Mutations in a minibinder directed at a bacterial DNA mismatch endonuclease

The target was the bacterial DNA mismatch endonuclease, or patch repair protein.

Target sequence: MEPLETTPAVRARMSKQSSRDTQVELALRRALYAAGLRYRVHRRPVRGVRREADIVFVSARVAVFVDGCFWHGCPEHATWPKRNAEFWRTKIEGNRSRDLDTDTRLAEAGWLAVRVWEHESAEAAAERVRAVVELRRAAH

Starting binder sequence: QLLRKYVKLPSKRKKVEVDGREHEYEVEMYRDKEHPDKVFVKASFKKDGSLSSVSFLANAGDIDEVIEAMARVFFRR

Predicted starting complex, target first:
């Protein structure tokens, strides 16, 4: 089945969001590294879970995902295209369901999933991730 | 569906005071059907583009304490 037709504005927005997600992820990684944390990137935390996390802290069992506002339905910035609205709503809801499935399967394997939005300040997100990682390490 | 193992419980809005300021966060809970002492928790924190959510498995008796500890970390300046 061919995908529904999208407008130039929707395609431009998708391209812009992908670019910003990459920039935020890199800034987050730099901030975490500067804080003395070491991690793996774009790795599957659990072999039986076929999803990669953007940042993985193996020792603490913390998996970090940087979610794009459009594709994951950010409450502040998500706008669904009015053209083909039912198609886009179903697509976004499917992504959310897939995220929930990923998070539950990681949790069952003893992992904590942290999801940060692409619009978050990298410094603020890094401080929160660091604090969560340290909390997990102290509990072990 | 992904939730065949879990029963979704009603979401809760919780409050925590950190550094003299009150903050709200939302907690979604899913109880394990076969191990009812285990609960999958998703806590969502909304603050000026800060950390969006954390998800983990917790013991039912420990949920409030674990979530409050994470909320206090999230809302520190």
């Amino acid at each position: 089945m061919e995908p529904l037709e999208t407008t130039p504005a929707v395609r431009a927005r998708m391209s812009k969001q992908s670019s910003r997600d990459t920039q935020v992820e890199l800034a987050l990684r730099r901030a975490l590294y500067a804080a003395g944390l070491r991690y793996r990137v774009h790795r599957r935390p659990v072999r039986g879970v076929r999803r990669e996390a953007d940042i993985v802290f193996v020792s603490a069992r913390v998996a970090v995902f940087v979610d794009g506002c459009f594709w994951h339905g950010c409450p502040e910035h998500a706008t669904w295209p009015k053209r083909n609205a039912e198609f886009w709503r179903t697509k976004i809801e499917g992504n959310r369901s897939r995220d929930l499935d990923t998070d539950t399967r990681l949790a069952e394997a003893g992992w904590l999933a942290v999801r940060v939005w692409e619009h978050e300040s990298a410094e603020a997100a890094a401080e929160r991730v660091r604090a969560v990682v340290e909390l997990r390490r102290a509990a072990h | 569906q992904l939730l065949r193992k879990y029963v979704k419980l009603p979401s809760k809005r919780k409050k925590v005071e950190v550094d003299g300021r009150e903050h709200e966060y939302e907690v979604e809970m899913y109880r394990d059907k076969e191990h009812p002492d285990k609960v999958f928790v998703k806590a969502s924190f909304k603050k000026d583009g800060s950390l969006s959510s954390v998800s983990f498995l917790a013991n039912a008796g420990d949920i409030d304490e674990v979530i409050e500890a994470m909320a206090r970390v999230f809302f520190r300046r």

All structures and effects on binding described here were computed with a model, and none was measured.

The first candidate introduced G49→N and S52→R into the starting binder, the initial template, and left predicted binding essentially unchanged. On the binder's fifth strand, S52 had hydrogen-bonded to target E120. Arginine instead formed salt bridges with target D67 and D99 and lay along R115 and W117, while the loop asparagine only grazed the target. Placing a positive charge beside target R115 may have offset the new salt bridges. Neither mutation was kept.

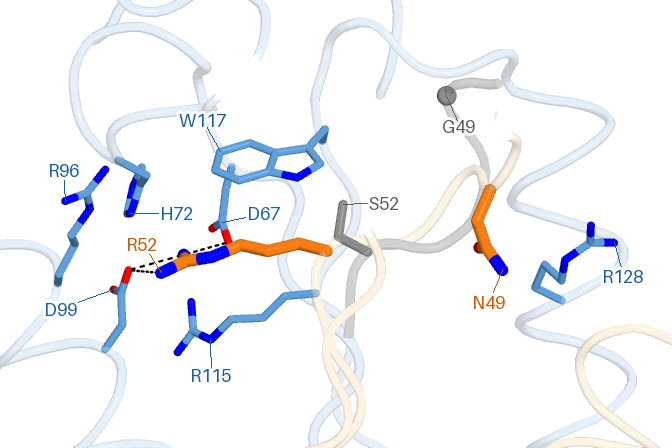
S52→R and G49→N near target D67, D99, R115 and W117, with old side chains in gray, new ones in orange and target residues in blue. In every panel, a dashed line is a polar contact in that particular model; some don't hold up in repeat predictions, and the text doesn't count them.

The pair L2→N and V54→F was predicted to be tolerated, without benefit. Near the binder's amino terminus, asparagine exchanged a nonpolar contact with target L100 for hydrogen bonds to D101, T104 and E108. On the fifth strand, phenylalanine kept valine's contact with target V114 but reached V132 in place of L112. Both sites seemed to trade one interaction for another, and the template stood.

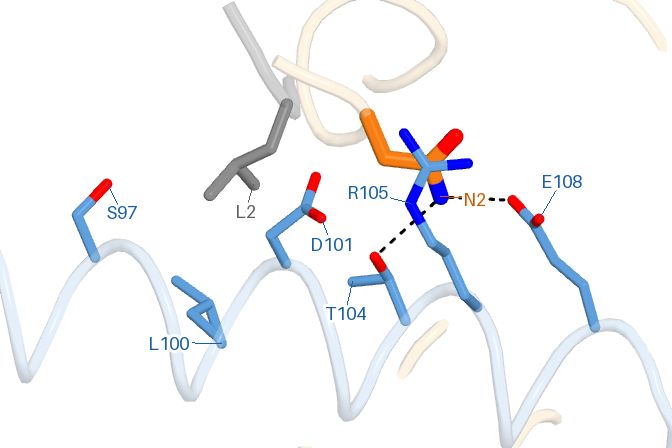
L2→N beside target L100, D101, T104 and E108.

With K47→F and L51→A, the binder was more likely to bind, by the model. K47, on the fourth strand, had held a positive charge near target R128. Phenylalanine removed that repulsion and rested against the arginine, whose flat guanidinium group and aliphatic stem suit an aromatic neighbor. L51 had made little contact, whereas A51 formed a backbone hydrogen bond to target W117, and binder S50 gained a bond to E120. Either mutation could have contributed, and both entered the template.

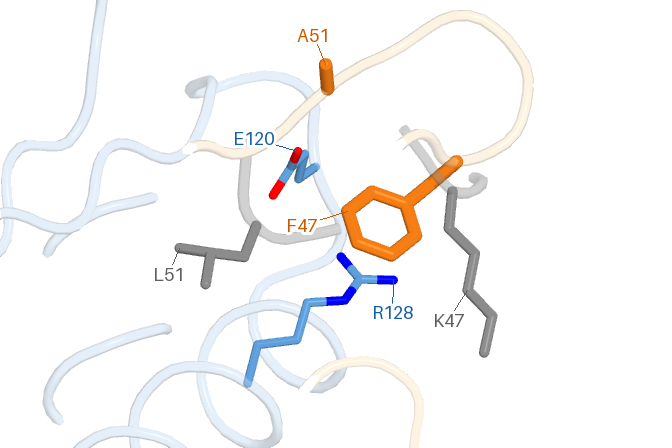
K47→F and L51→A with target E120 and R128, the old binder superimposed on the new pose.

Y6→N together with R77→H was predicted to diminish binding. From the binder's first strand, Y6 had leaned on target T104 and hydrogen-bonded to E108. The shorter asparagine maintained neither contact. Because the terminal residue 77 hardly engaged the target as arginine or histidine, loss of the tyrosine was the likelier cause. The candidate was discarded.

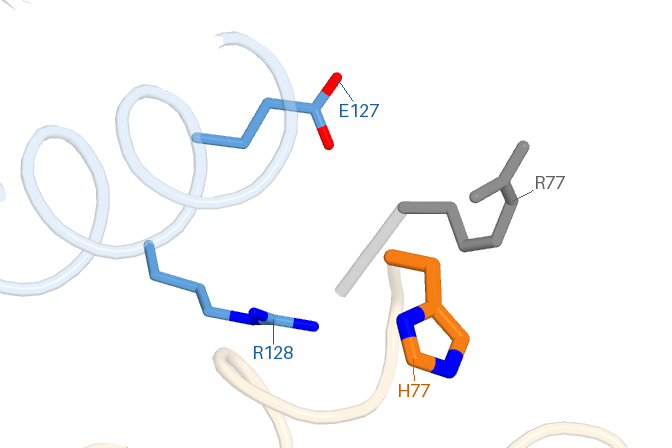
R77→H near target E127 and R128.

A69→M and F74→E, both in the binder's helix, were predicted to be damaging. Methionine made fuller contact with target L135 than alanine had, but glutamate largely gave up the phenylalanine's contacts with R128 and V132. Although it was opposite in charge to the arginine, no salt bridge formed, suggesting that this site called for nonpolar surface. Hydrogen bonds from binder A51 and S52 also disappeared, and the template was retained.

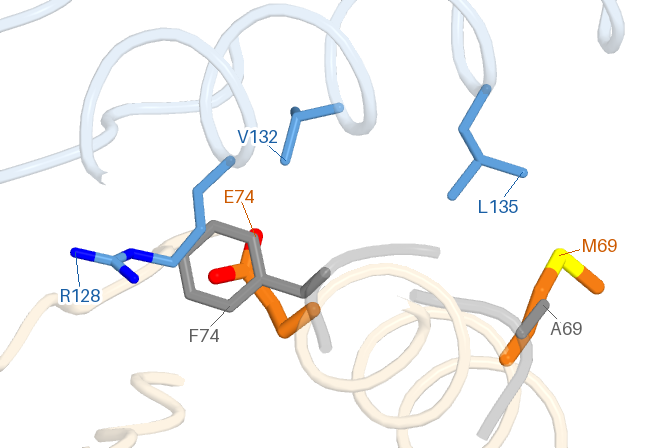
F74→E and A69→M facing target R128, V132 and L135.

The candidate bearing Y6→L and L57→F was less likely to bind, by the model, and was set aside. Leucine preserved the contact with target T104 but had no hydroxyl to offer E108. At the end of the fifth strand, phenylalanine retained the contact with target A107 and extended it to E108. The missing hydrogen bond was a plausible common thread with Y6→N, although a cost from the larger residue 57 could not be excluded.

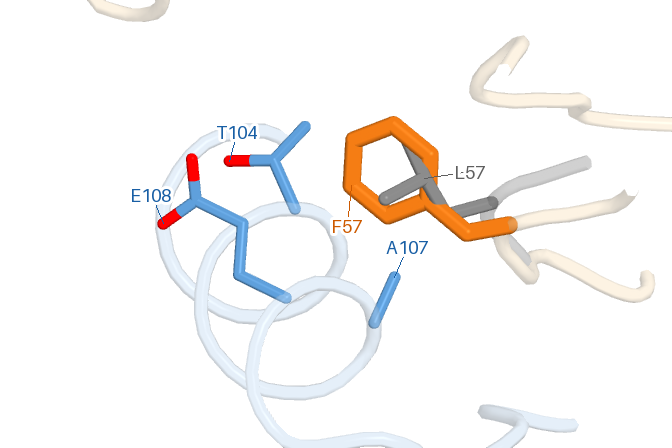
L57→F alongside target T104, A107 and E108.

Combining F40→Y with A69→P had no appreciable effect on predicted binding. F40, on the fourth strand, had covered a helical patch formed by target L100, D103, T104 and A107. Tyrosine still covered all but D103, so the ring appeared to do much the same job with a hydroxyl attached. Proline touched target L135, though it generally fits poorly within helices. Neither was adopted.

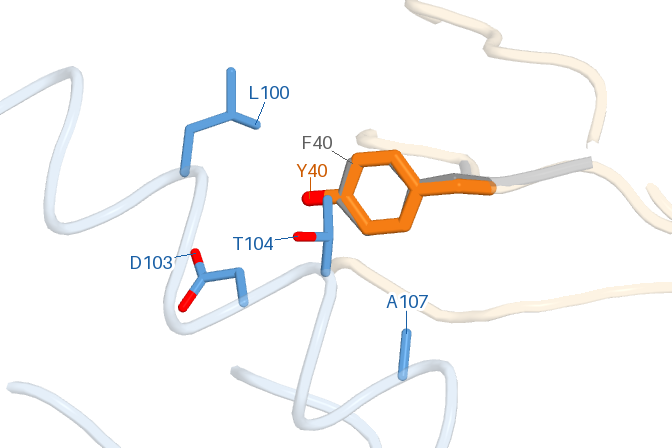
F40→Y over target L100, D103, T104 and A107.

S52→V and V73→F were likewise predicted to be tolerated. Valine surrendered the serine's hydrogen bond to target E120 and nestled against V116 and R128. In the binder's helix, phenylalanine spread beyond target A131 to E134 and L135. The added packing may have been balanced by lost hydrogen bonds, which included those from binder S50 and A51. The template did not change.

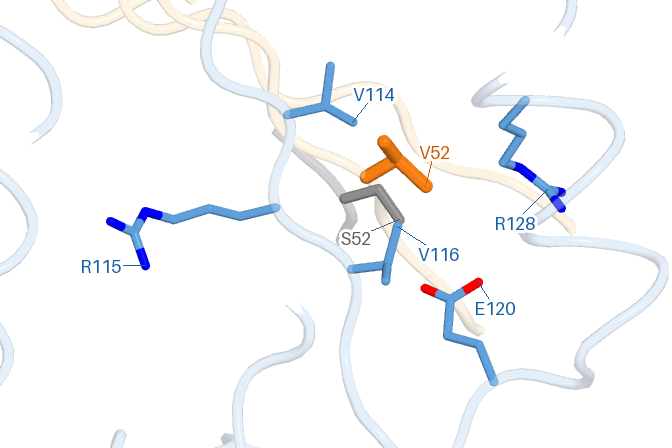
S52→V among target V116, E120 and R128.

L2→I with F40→A was predicted to diminish binding sharply. Isoleucine met target L100 and T104 just as leucine had. Alanine, however, left only a faint contact with T104 where the ring had spanned the face of the target helix, and a new contact between binder Y30 and target L100 evidently did not compensate. Set against the tolerated tyrosine, this pointed to a need for a large side chain at position 40. The pair was rejected.

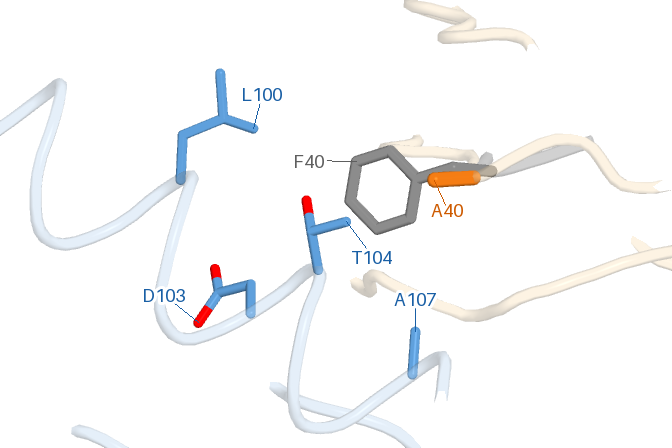
F40→A opposite target L100, D103, T104 and A107.

S11→D and S50→G were predicted to boost binding. Loop residue 11 had no persistent contact with the target before or after. Glycine actually gave up the serine's hydrogen bonds to target H119 and E120, but the backbones of binder A51 and S52 now bonded to E120, while A51 released W117. Glycine's conformational freedom may have let the start of the strand settle differently, though the contacts did not clearly explain the gain. Both mutations were carried forward.

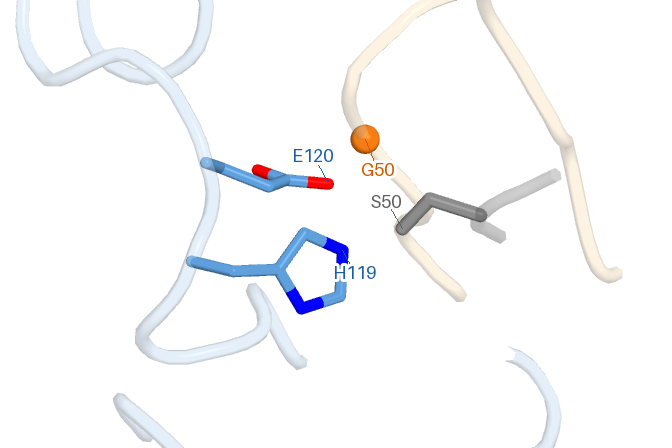
S50→G next to target H119 and E120, with the old binder overlaid on the new pose.

F47→Q and S55→Q made the binder much less likely to bind, by the model, and were dropped. Q47 still lay against target R128 and added a hydrogen bond to it. Q55 kept the serine's backbone pairing with target A113 while also contacting D103 and R115. The contacts thus gave little warning of the result. The aromatic ring may have been missed, or glutamine may have crowded a site where serine fitted easily.

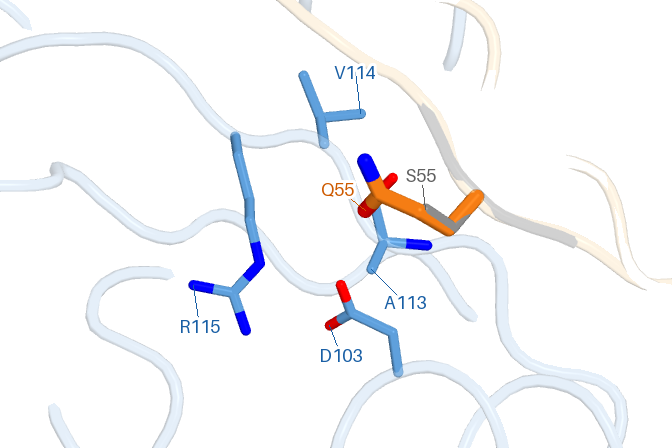
S55→Q among target D103, A113 and R115.

Restoring two original residues through F47→K and A51→L was predicted to be damaging. Lysine made a backbone hydrogen bond to target R128, but lost the ring's packing and brought back a positive charge. Leucine kept the backbone bond to target E120, added one to W117, and touched P75 and W117. Since position 51 gained contacts, position 47 seemed the more probable source of the loss. The template kept F47 and A51.

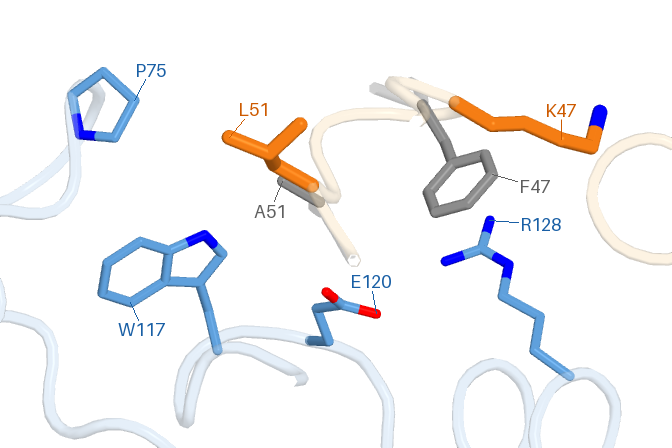
A51→L and F47→K with target P75, W117, E120 and R128.

The adjacent mutations A51→V and S52→D were predicted to be severely damaging. Both original residues had hydrogen-bonded to target E120, but the variant could not be placed on the target with confidence, so its contacts were unknown. In the earlier pose, aspartate would have brought a negative charge near E120, and branched valine might have constrained the neighboring backbone. These explanations remained conjectural, and neither mutation was retained.

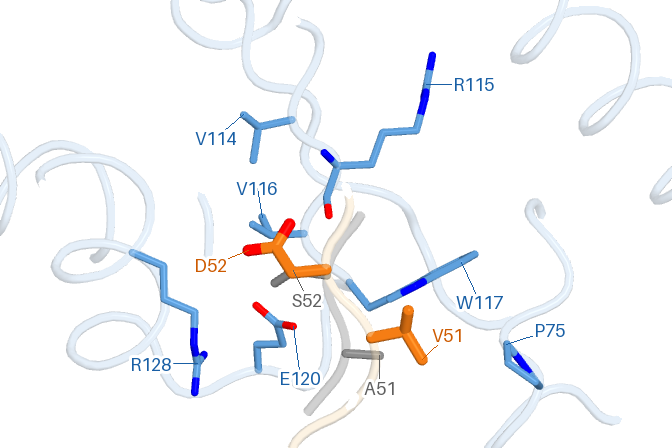
A51→V and S52→D superimposed on the template's pose, near target R115, W117, E120 and R128.

L3→V and A51→F proved neutral for predicted binding. Binder residue 3 made no lasting target contact in either form. F51 preserved the backbone bond to target E120 and laid its ring against W117. Position 51 therefore appeared to have room for a large side chain, although filling it brought no evident reward, and the template stayed as it was.

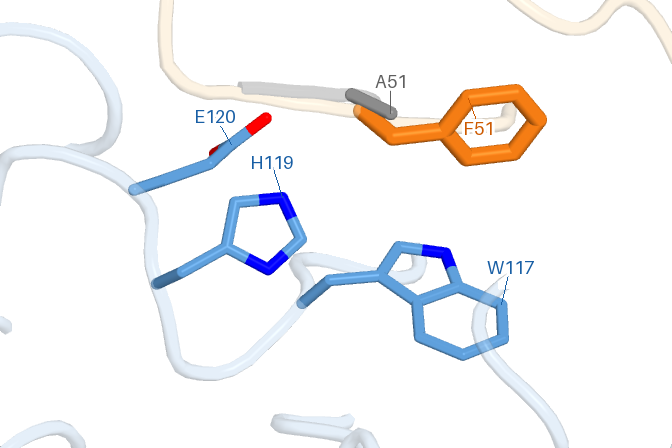
A51→F beside target W117, H119 and E120.

Predicted binding diminished with L3→S and S53→F. Binder position 3 again stayed clear of the target. F53 maintained the serine's backbone pairing with target R115 and added side-chain contacts with R115 and W117, but neighboring binder S52 lost its hydrogen bonds to E120. The bulky ring may have shifted this part of the strand, though an effect of S3 on the binder's own fold was also possible. Both were discarded.

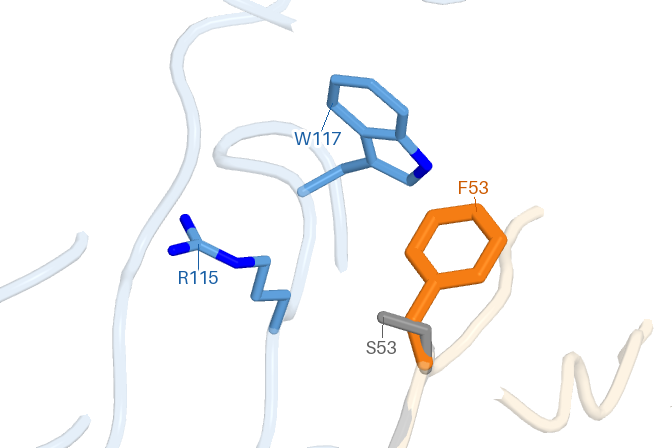
S53→F against target R115 and W117.

L2→V and F74→M were predicted to be advantageous. Valine touched target L100 and T104, where leucine in this template had reached only T104. M74 lost the contact with target V132 but remained against R128 and made a backbone hydrogen bond to it. Unlike the glutamate tried earlier, methionine offered flexibility while staying nonpolar. Binder A51 also paired with the backbone of target W117, as the backbone bonds from A51 and S52 to E120 lapsed. The gain could not be assigned to one mutation, and both joined the template.

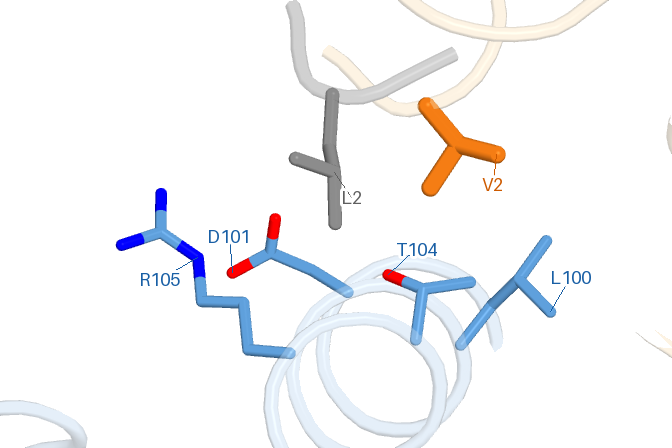
L2→V near target L100, D101, T104 and R105.

After Y6→H and F47→G, the binder was less likely to bind, by the model. Histidine only brushed target T104 and E108, losing the tyrosine's hydrogen bond, and binder K5 lost its salt bridge to E108. Glycine left no side chain to meet target R128, and the pairing of binder A51 with target W117 also broke. Either mutation could have accounted for the decline, and neither was kept.

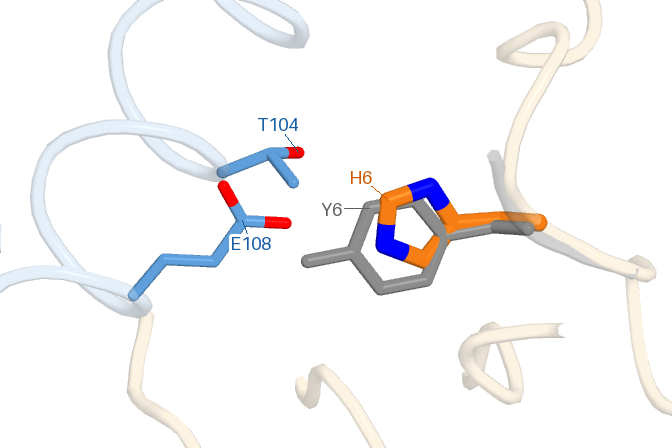
Y6→H facing target T104 and E108.

Y30→H with V73→I left the predicted likelihood of binding about where it was. On the binder's third strand, histidine abandoned the tyrosine's contact with target L100. Isoleucine added target V132 to the contacts valine had made with A131 and L135, while binder M70 lost V132. These looked like modest, offsetting exchanges, and the template was unaltered.

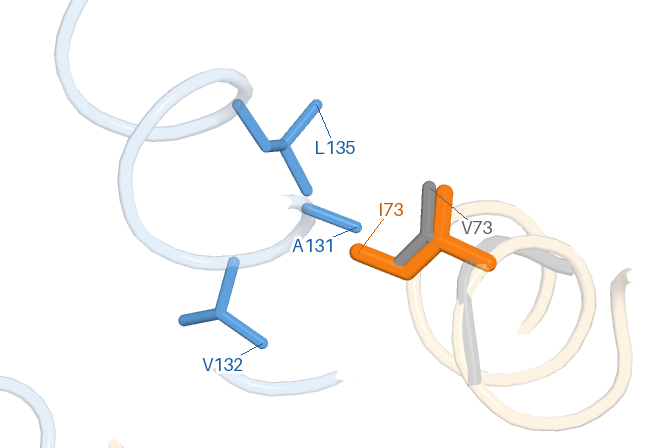
V73→I against target A131, V132 and L135.

F47→I and S55→D were predicted to diminish binding greatly. Isoleucine still contacted target R128, albeit without an aromatic face. Aspartate retained the backbone pairing with target A113 but pressed a negative charge against D103, which also gained a salt bridge from binder K42. Repulsion may have contributed, but uncharged glutamine at position 55 had also accompanied a large loss, making crowding a possible shared cause. Both candidates had replaced F47 as well, so the effects could not be separated. The pair was rejected.

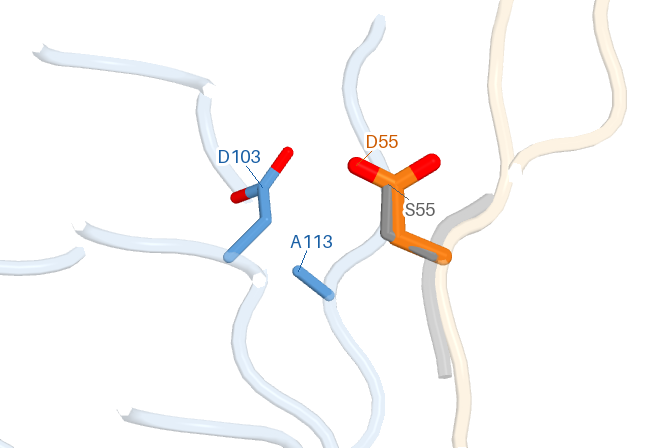
S55→D beside target D103 and A113.

The best design carried L2→V, S11→D, K47→F, S50→G, L51→A and F74→M. By the model, it was far more likely to bind than the starting binder, and its interface was predicted with confidence.

Final binder sequence: QVLRKYVKLPDKRKKVEVDGREHEYEVEMYRDKEHPDKVFVKASFKFDGGASSVSFLANAGDIDEVIEAMARVMFRR

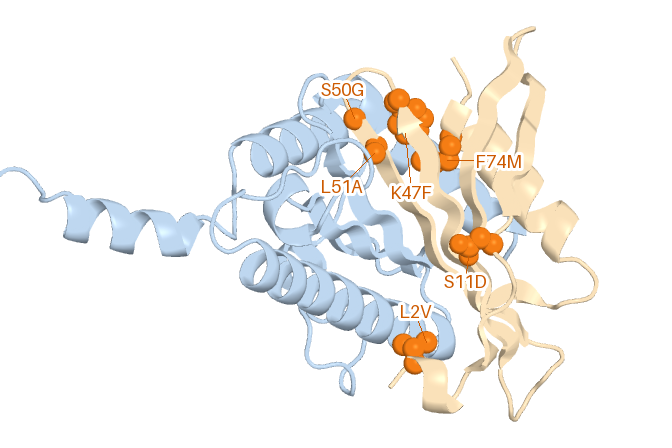
The final complex, with the target in pale blue, the binder in pale orange and side chains that differ from the start as orange spheres.

The predictions favored a binder that paired a strand with the target's own strand and covered the helices on either side. Binder A51, S53 and S55 bonded backbone to backbone with target W117, R115 and A113, and G49 extended the pairing to H119. Nonpolar V54 and F56 met target L112, with V54 also reaching V114. Serine was preferred at binder positions 53 and 55, and glycine at 50 accompanied a gain, whereas position 51 accepted alanine or phenylalanine.

Against the target helix running from L100 to E108, the model favored an aromatic ring at binder position 40 and a tyrosine at 6 able to hydrogen-bond to E108, supported by the K5 salt bridge and nonpolar V2 and L57. On the other side, it favored phenylalanine at 47 and nonpolar methionine at 74 against target R128, with binder M70 and V73 covering target A131, V132 and L135.

The predictions argued against shrinking binder position 40, replacing Y6 or F47, enlarging S53 or S55, and placing acidic residues at 52, 55 or 74. Because mutations came in pairs, each preference remained an inference. Added contacts alone often brought no predicted gain, and the charge and fit of a side chain appeared to matter more than how much of the target it touched.